User: The target is an Fe-S metabolism associated domain-containing protein from Actinomycetota: MTMPAPLAEVVSDFGEVHGQDKLKLLLEFADELPALPSTLEEAAMEPVPECQSPLFLHVDASDTEHVRLFFSAPAEAPTTRGFASILAAGLDGQSAADILAVPDDFYAELGLAALISPLRLRGMSAMLARIKRRLRATT

The starting design is a 91-residue minibinder: MSREERERLARELYAEGFAIFKSLVTGYYREMMEKIRTGAPEARTGEGRRRLREKFERFAVRAFHLALEQAPESYSPELLREARAFLAQFR

Here is the predicted structure of the unmutated complex.
Amino acid sequence: MTMPAPLAEVVSDFGEVHGQDKLKLLLEFADELPALPSTLEEAAMEPVPECQSPLFLHVDASDTEHVRLFFSAPAEAPTTRGFASILAAGLDGQSAADILAVPDDFYAELGLAALISPLRLRGMSAMLARIKRRLRATT
Amino acid sequence: MSREERERLARELYAEGFAIFKSLVTGYYREMMEKIRTGAPEARTGEGRRRLREKFERFAVRAFHLALEQAPESYSPELLREARAFLAQFR
Repeated sequence: MTMPAPLAEVVSDFGEVHGQDKLKLLLEFADELPALPSTLEEAAMEPVPECQSPLFLHVDASDTEHVRLFFSAPAEAPTTRGFASILAAGLDGQSAADILAVPDDFYAELGLAALISPLRLRGMSAMLARIKRRLRATT
Repeated sequence: MSREERERLARELYAEGFAIFKSLVTGYYREMMEKIRTGAPEARTGEGRRRLREKFERFAVRAFHLALEQAPESYSPELLREARAFLAQFR
């Protein structure tokens, strides 16, 4: 199974750091989550309640070779923002086929299980699952 | 678990969460200052240094919230005051 090169780079970056440095990297990703374009509001987006924090997702698969992913999450939820940013960095612009091929549990390769609660990890898994469900429904 | 054991565990989780917060902020600050000291591309202008400072301040807020996520019972007005006092050294 091949992972899109941008996502593989993120996984590699997390593999290069250990312990609390993984948390630092996650918080840096949280800072870099792209803002929504002014034409997209949260009311038009799918909520992801599994995150236990406000997280909204929009998947634009109108071009299945260049899927666009949009996320909104508050600054007070840095784990949620960080996961959304990782998915944005790794999957935005990739083809629907390549996104669908990502292992459902790829987040395990980030090595965050000992550092953050299982509830938060479930949120990341739910984000990916909902992205894939949306892609299957439109492609 | 007794009430005393729960209270002791809560104090231990508070100390761990705050230690994580302090460690993350100190490490980030040191990296920022190293970029400024060595003239990294993002630190070569006044505007670039202001952006680095803003990133640091946002990071510190996120690190505080991350620490709370790890030990939610640790929140208190005292913790917020201690966090503010700690952050004052990085201005």

Where do they meet?

Expert: The binder's first two helices cover a helical stretch of the target, where hydrophobic L23 and L27 lie among Q20, K24, E28 and D31. Binder helix 2 also reaches the target's E76, P78 and T79, with R120 nearby. All structures and binding changes here come from computational predictions of each variant's interface, not from measurements.

User: Binder F59, on helix 2, rests against target K24 and L27. Is the F59Y mutant predicted to strengthen or weaken binding?

Expert: It is predicted to weaken it, so the starting design remains the current lead. No reliable bound arrangement emerges. The added hydroxyl may be hard to accommodate beside the target's L27.

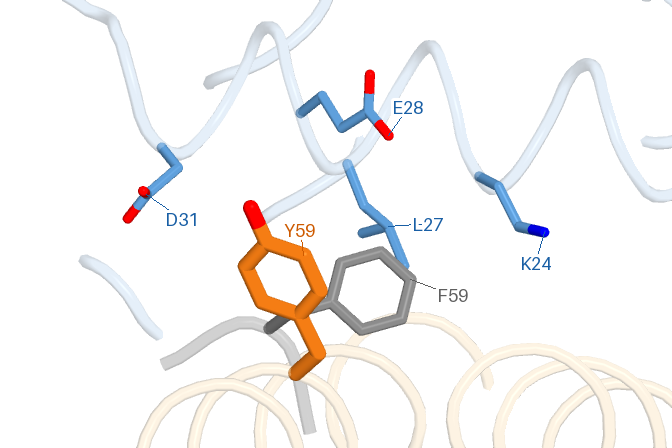
F59Y is shown with the old side chain in gray, the new one in orange, and target K24, L27, E28 and D31 in blue. Dashes in these pictures mark polar contacts in a single prediction; the text counts only contacts that most of the models share.

User: Binder Y28, on helix 1, touches target K24 and E28. Is Y28V likely to gain or lose affinity?

Expert: It is likely to gain affinity, and becomes the current lead. Valine keeps the contact with target K24 and gives up the one with E28. A compact side chain may fit more easily here, though the contacts alone do not explain the gain.

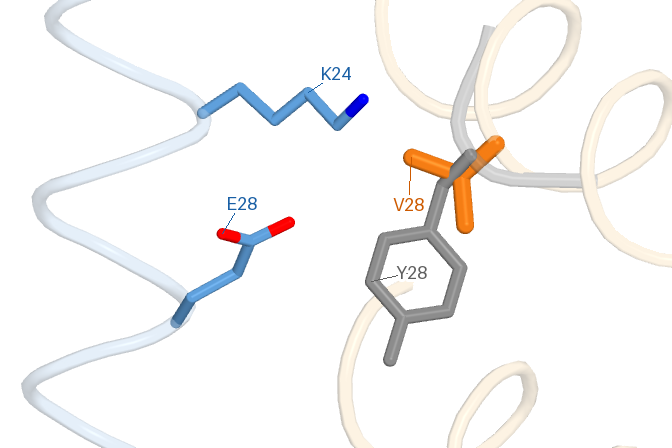
Y28V is shown beside target K24 and E28.

User: Binder L66, on helix 2, sits against target L23 and L27. After L66V, does the binder hold the target more or less avidly?

Expert: Much less avidly, the prediction suggests, and the mutant has no dependable placement. Valine is shorter and branches next to the backbone, so it probably cannot fill the space by the two target leucines.

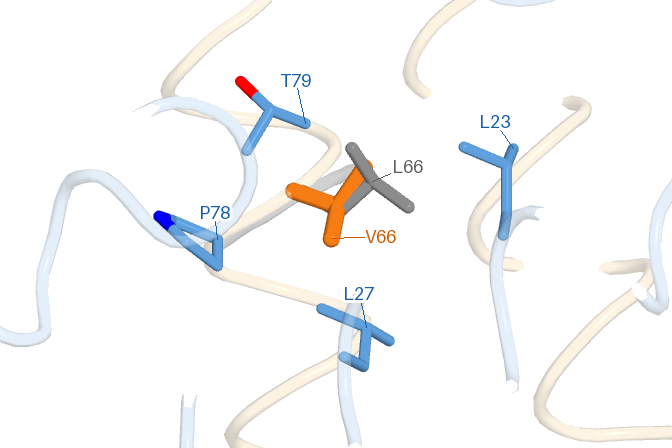
L66V is shown with target L23, L27, P78 and T79.

User: Binder R62, on helix 2, touches target A30 and forms a salt bridge with D31, close to R81. How would you characterise the impact of R62Q on the bound state?

Expert: The modelled bound state is greatly stabilised, and the current lead now carries Y28V+R62Q. Glutamine lies against target L27 and D31 and hydrogen-bonds to the L27 backbone. Removing a positive charge near target R81 plausibly outweighs losing the salt bridge.

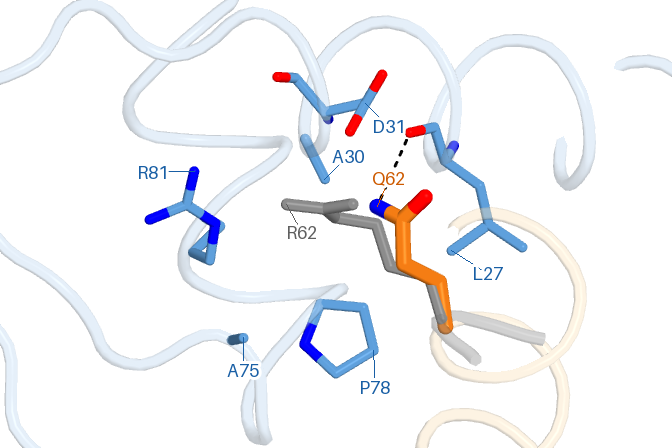
R62Q is shown with target L27, A30, D31 and R81.

User: Binder V28 touches target K24, binder E31 pairs with that lysine's charge, binder L66 covers the target leucines, and binder E69 meets target P78, T79 and R120. Would V28E+E31Q+L66S+E69W be a gain or a loss for binding?

Expert: A large predicted loss, with no trustworthy pose. Serine probably leaves the leucines uncovered, while glutamine cannot keep the salt bridge, but the four effects cannot be separated.

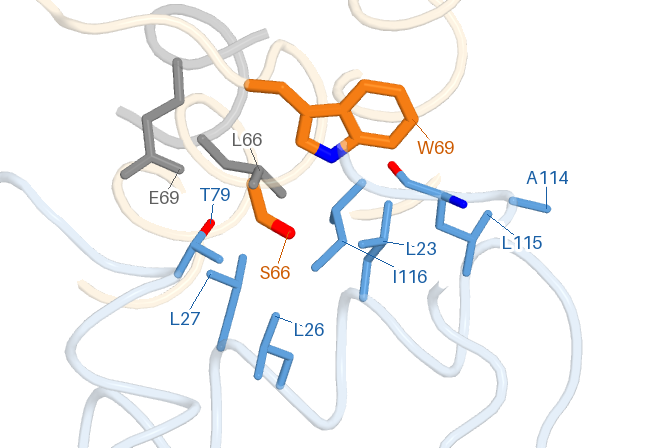
E69W and L66S are laid onto the earlier design's pose, near target L23, L27, T79 and L115.

User: In the current lead, binder V28 contacts only target K24. Does going back with V28Y improve binding?

Expert: No, it makes predicted binding worse, so valine stays. Tyrosine still touches target K24, and binder R58 and Q62 add contacts with target D31, but binder I20 leaves target Q20. The larger ring may shift how helix 1 sits.

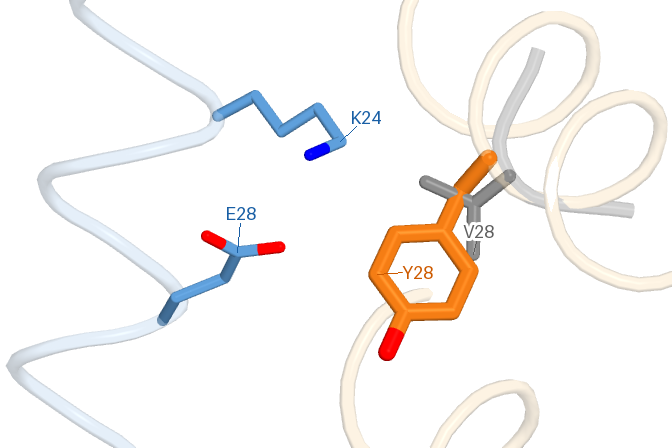
V28Y is shown next to target K24 and E28.

User: Binder I20 leans on target Q20, and binder S23 hydrogen-bonds to it. Binder V28 meets target K24, while binder A63 grazes target L27. Is I20Y+S23Y+V28Y+A63I predicted to strengthen or weaken binding?

Expert: It is predicted to weaken it sharply, leaving the binder's position uncertain. Two new rings may crowd target Q20, although V28Y is already unfavorable alone and A63I could contribute.

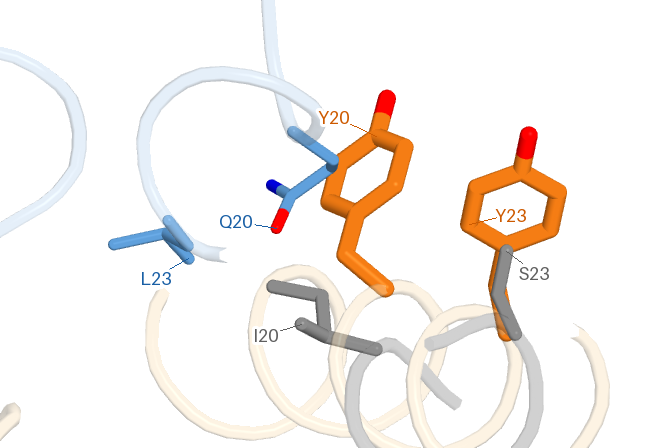
I20Y and S23Y are shown with target Q20 and L23.

User: Binder E31 pairs with target K24, binder Q62 and A63 lie by target L27, and binder E69 hydrogen-bonds to target T79. Assess whether E31D+Q62K+A63M+E69H is likely to gain or lose affinity.

Expert: It is likely to lose a great deal, and no convincing complex forms. Lysine presumably restores the repulsion with target R81, and the shorter aspartate may struggle to reach target K24. Neither replacement is tested alone.

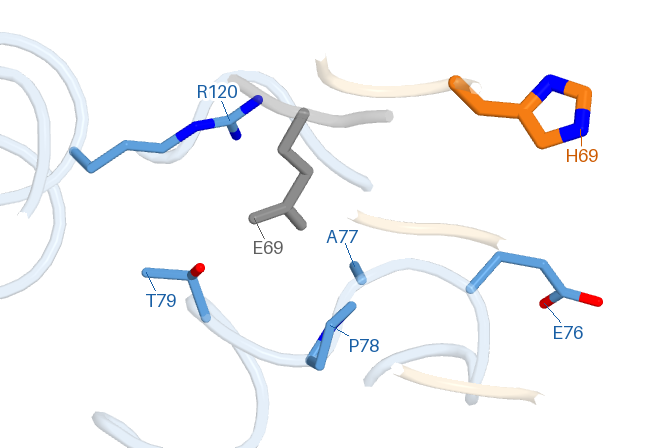
E69H is overlaid on the earlier design's pose, beside target P78, T79 and R120.

User: Binder L24, on helix 1, contacts target Q20, L23 and K24. Binder Q62 and L66 share target L27, and binder E69 reaches target T79. After L24P+Q62H+L66M+E69N, is binding more or less avid?

Expert: Far less avid, by prediction, with no settled pose to inspect. Proline lacks the backbone hydrogen that a helix needs, so distortion of helix 1 is one plausible cause among several.

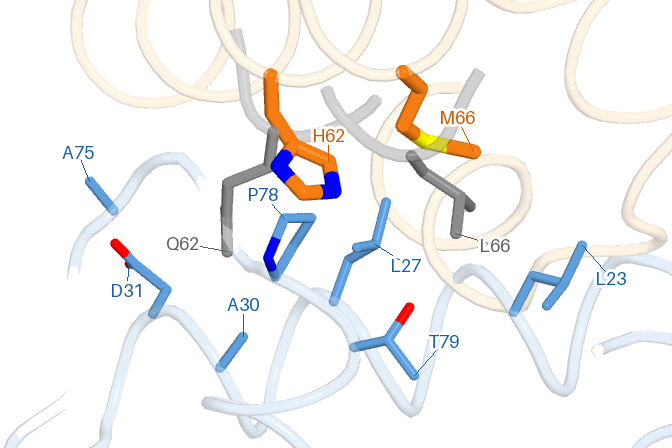
Q62H and L66M are placed on the earlier design's pose, with target L23, L27, D31 and P78.

User: Binder L24 and L66 both touch target L23, binder R58 forms a salt bridge with target D31, and binder Q70 just brushes target L115. What does L24M+R58Y+L66R+Q70E do to the bound state?

Expert: The computed bound state is strongly destabilised, and its geometry is unclear. Putting charged arginine against the target leucines is probably costly, as is giving up the salt bridge, though the result belongs to the whole set.

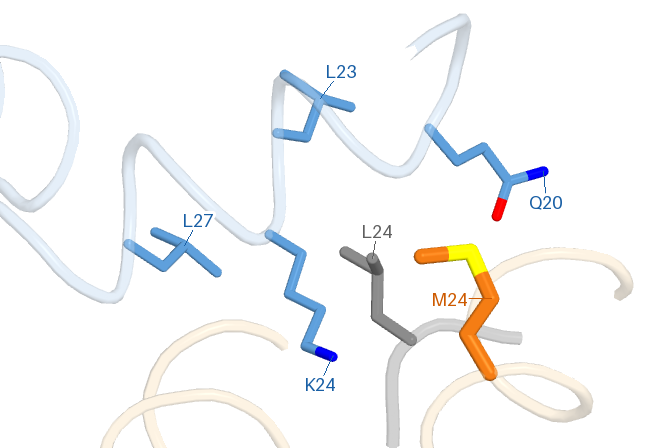
L24M is superimposed on the earlier design's pose, among target Q20, L23, K24 and L27.

User: Binder H65, on helix 2, lies against target E76 and P78. Would H65N be a gain or a loss for binding?

Expert: A predicted loss. Asparagine keeps both neighbours and even adds a hydrogen bond to the backbone of target A75. A ring may cover the target's P78 better than a small amide does.

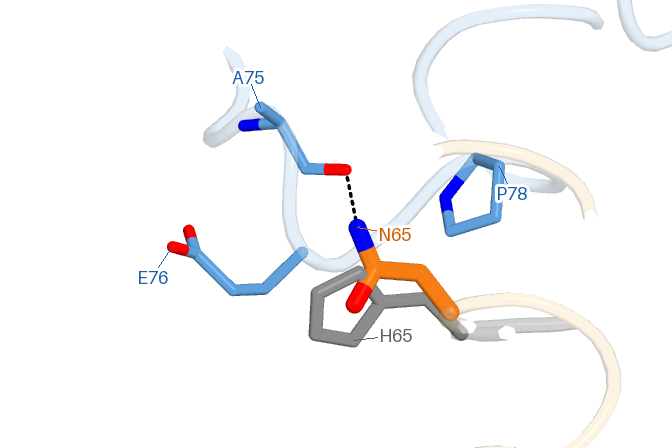
H65N is shown with target A75, E76 and P78.

User: Binder E69, on helix 2, touches target P78 and R120 and hydrogen-bonds to T79. Does E69L improve binding?

Expert: No, binding is expected to worsen. The new leucine's backbone hydrogen-bonds to target R120, and binder Q62 gains a bond to the backbone of target D31, but the contacts with target P78 and T79 disappear. This polar spot seems to suit a carboxylate, which can accept a hydrogen bond and complement the nearby arginine.

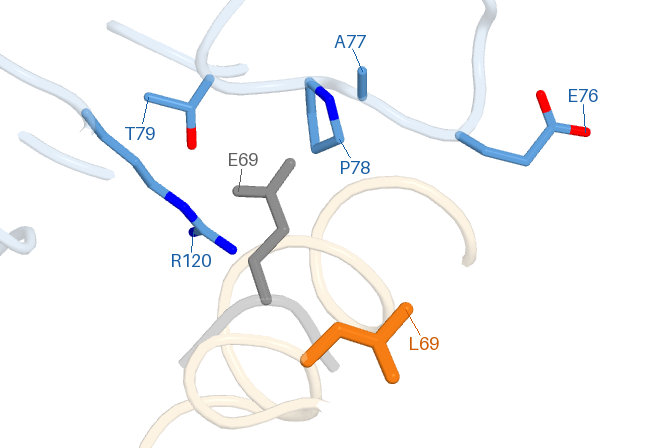
E69L is shown near target P78, T79 and R120.

User: Binder V28 touches target K24, and binder H65 touches target E76 and P78. Binder A40, in a loop, and A88, on helix 3, make no lasting target contact. Is V28R+A40D+H65L+A88E predicted to strengthen or weaken binding?

Expert: It is predicted to weaken it greatly. Arginine forms a salt bridge with target E28, and leucine keeps histidine's neighbours, but binder Q62 no longer rests on target D31, nor binder E69 on target R120. Helix 2 may sit less snugly, though no single replacement can be blamed.

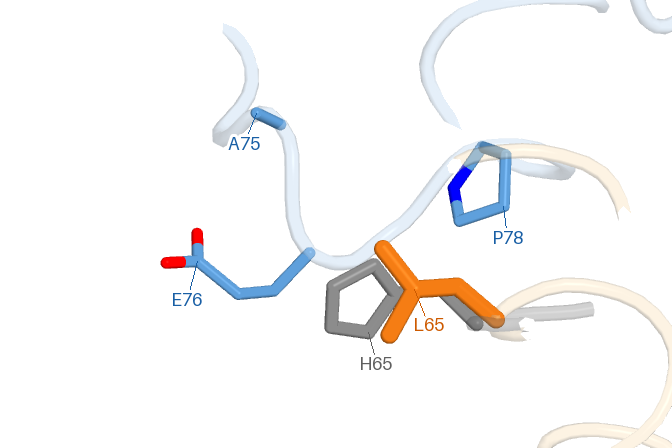
H65L is shown beside target A75, E76 and P78.

User: Binder R3, early in helix 1, has no regular target partner. Binder V28 meets target K24, binder Q62 meets target L27 and D31, and binder H65 meets target E76 and P78. Is R3P+V28Y+Q62A+H65Y likely to gain or lose affinity?

Expert: It is likely to gain affinity, and all four replacements pass into the current lead. Binder Y28 touches target K24 and E28, binder A62 rests on target L27, and binder Y65 covers target E76 and P78. Binder R58 also settles against target D31.

Alanine keeps position 62 uncharged, and the broader ring at 65 may suit the target's proline. Since V28Y alone is unfavorable, its companions apparently offset or alter its effect, but none can be credited individually.

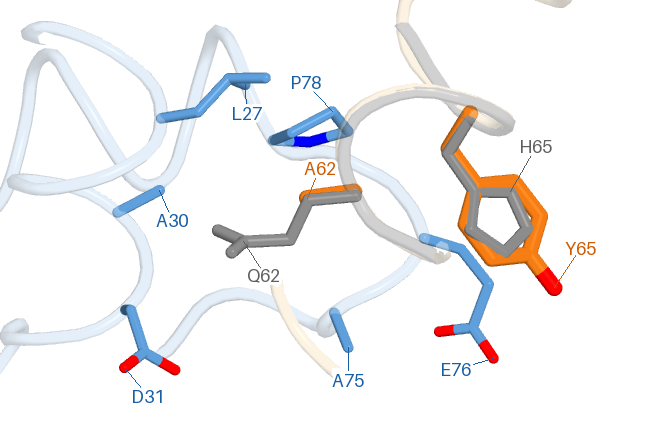
Q62A and H65Y are shown with target L27, D31, E76 and P78.

User: Binder Y28 now lies across target K24 and E28. After Y28A, does the binder hold on more or less avidly?

Expert: Less avidly, according to the prediction. Alanine makes no persistent target contact, and the binder's I20, L24 and R58 lose their packing against the target's Q20, L23 and D31, respectively. Position 28 seems to need enough bulk to reach target K24, which both valine and tyrosine supply.

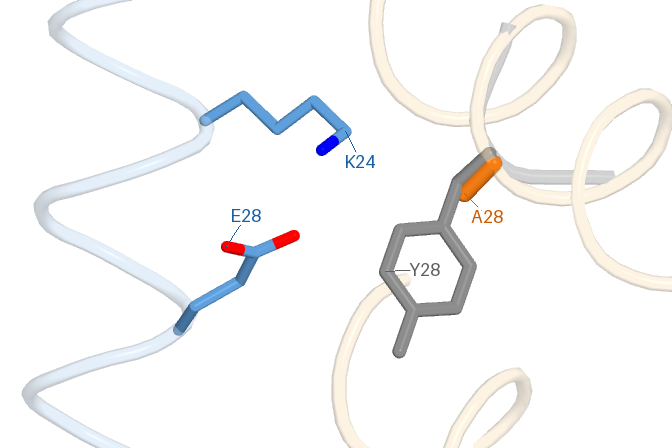
Y28A is shown with target K24 and E28.

User: Binder L66 still contacts target L23 and L27. How does L66I affect the bound state?

Expert: The modelled bound state is severely destabilised. Isoleucine keeps target L27 but loses L23. Binder F59 moves from target K24 and L27 to E28, and binder R58 loosens against target D31, although binder Y28 gains contacts with target L27 and the K24 backbone. As with valine, branching next to the backbone probably fits poorly, here even with the side chain's size unchanged.

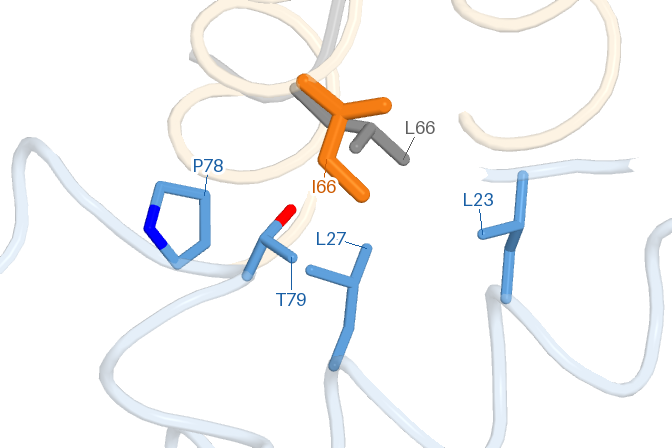
L66I is shown among target L23, L27, P78 and T79.

User: Which design ranks best overall?

Expert: The current lead, which differs from the start by R3P+R62A+H65Y. It is predicted to bind far better than the start, with a confidently modelled interface. Its sequence is: MSPEERERLARELYAEGFAIFKSLVTGYYREMMEKIRTGAPEARTGEGRRRLREKFERFAVAAFYLALEQAPESYSPELLREARAFLAQFR

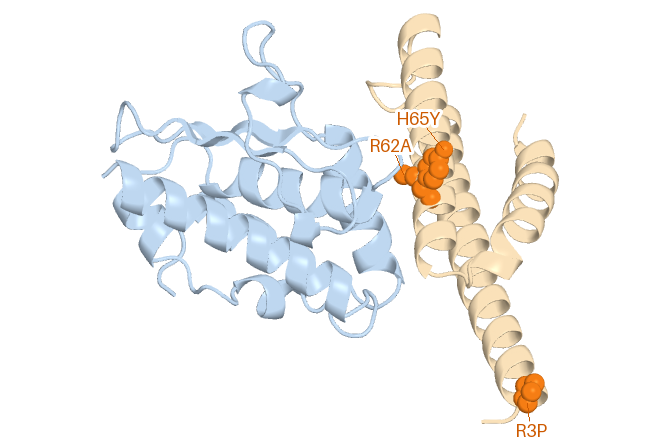
The whole final complex is shown with the target in pale blue, the binder in pale orange, and the side chains that differ from the start as orange spheres.

User: What does this target want from a binder?

Expert: The predictions favor a closely fitted hydrophobic centre, with binder L24, F59 and L66 over target L23, K24 and L27. Leucine at 66 does much better than valine or isoleucine, and phenylalanine at 59 beats tyrosine.

Around that centre, they favor an uncharged glutamine or alanine at binder position 62, a ring at 65 against target P78, and glutamate at 69 for target T79 and R120. Binder position 28 takes valine or tyrosine, with valine ahead in direct comparisons. The best design also keeps binder I20 and S23 on target Q20, and salt bridges from binder E31 and R58 to target K24 and D31, though none of these is tested alone.

The predictions argue against positive charge near target R81, polar side chains over the target leucines, proline within the binding stretch of a helix, and trading close packing for an extra hydrogen bond or salt bridge.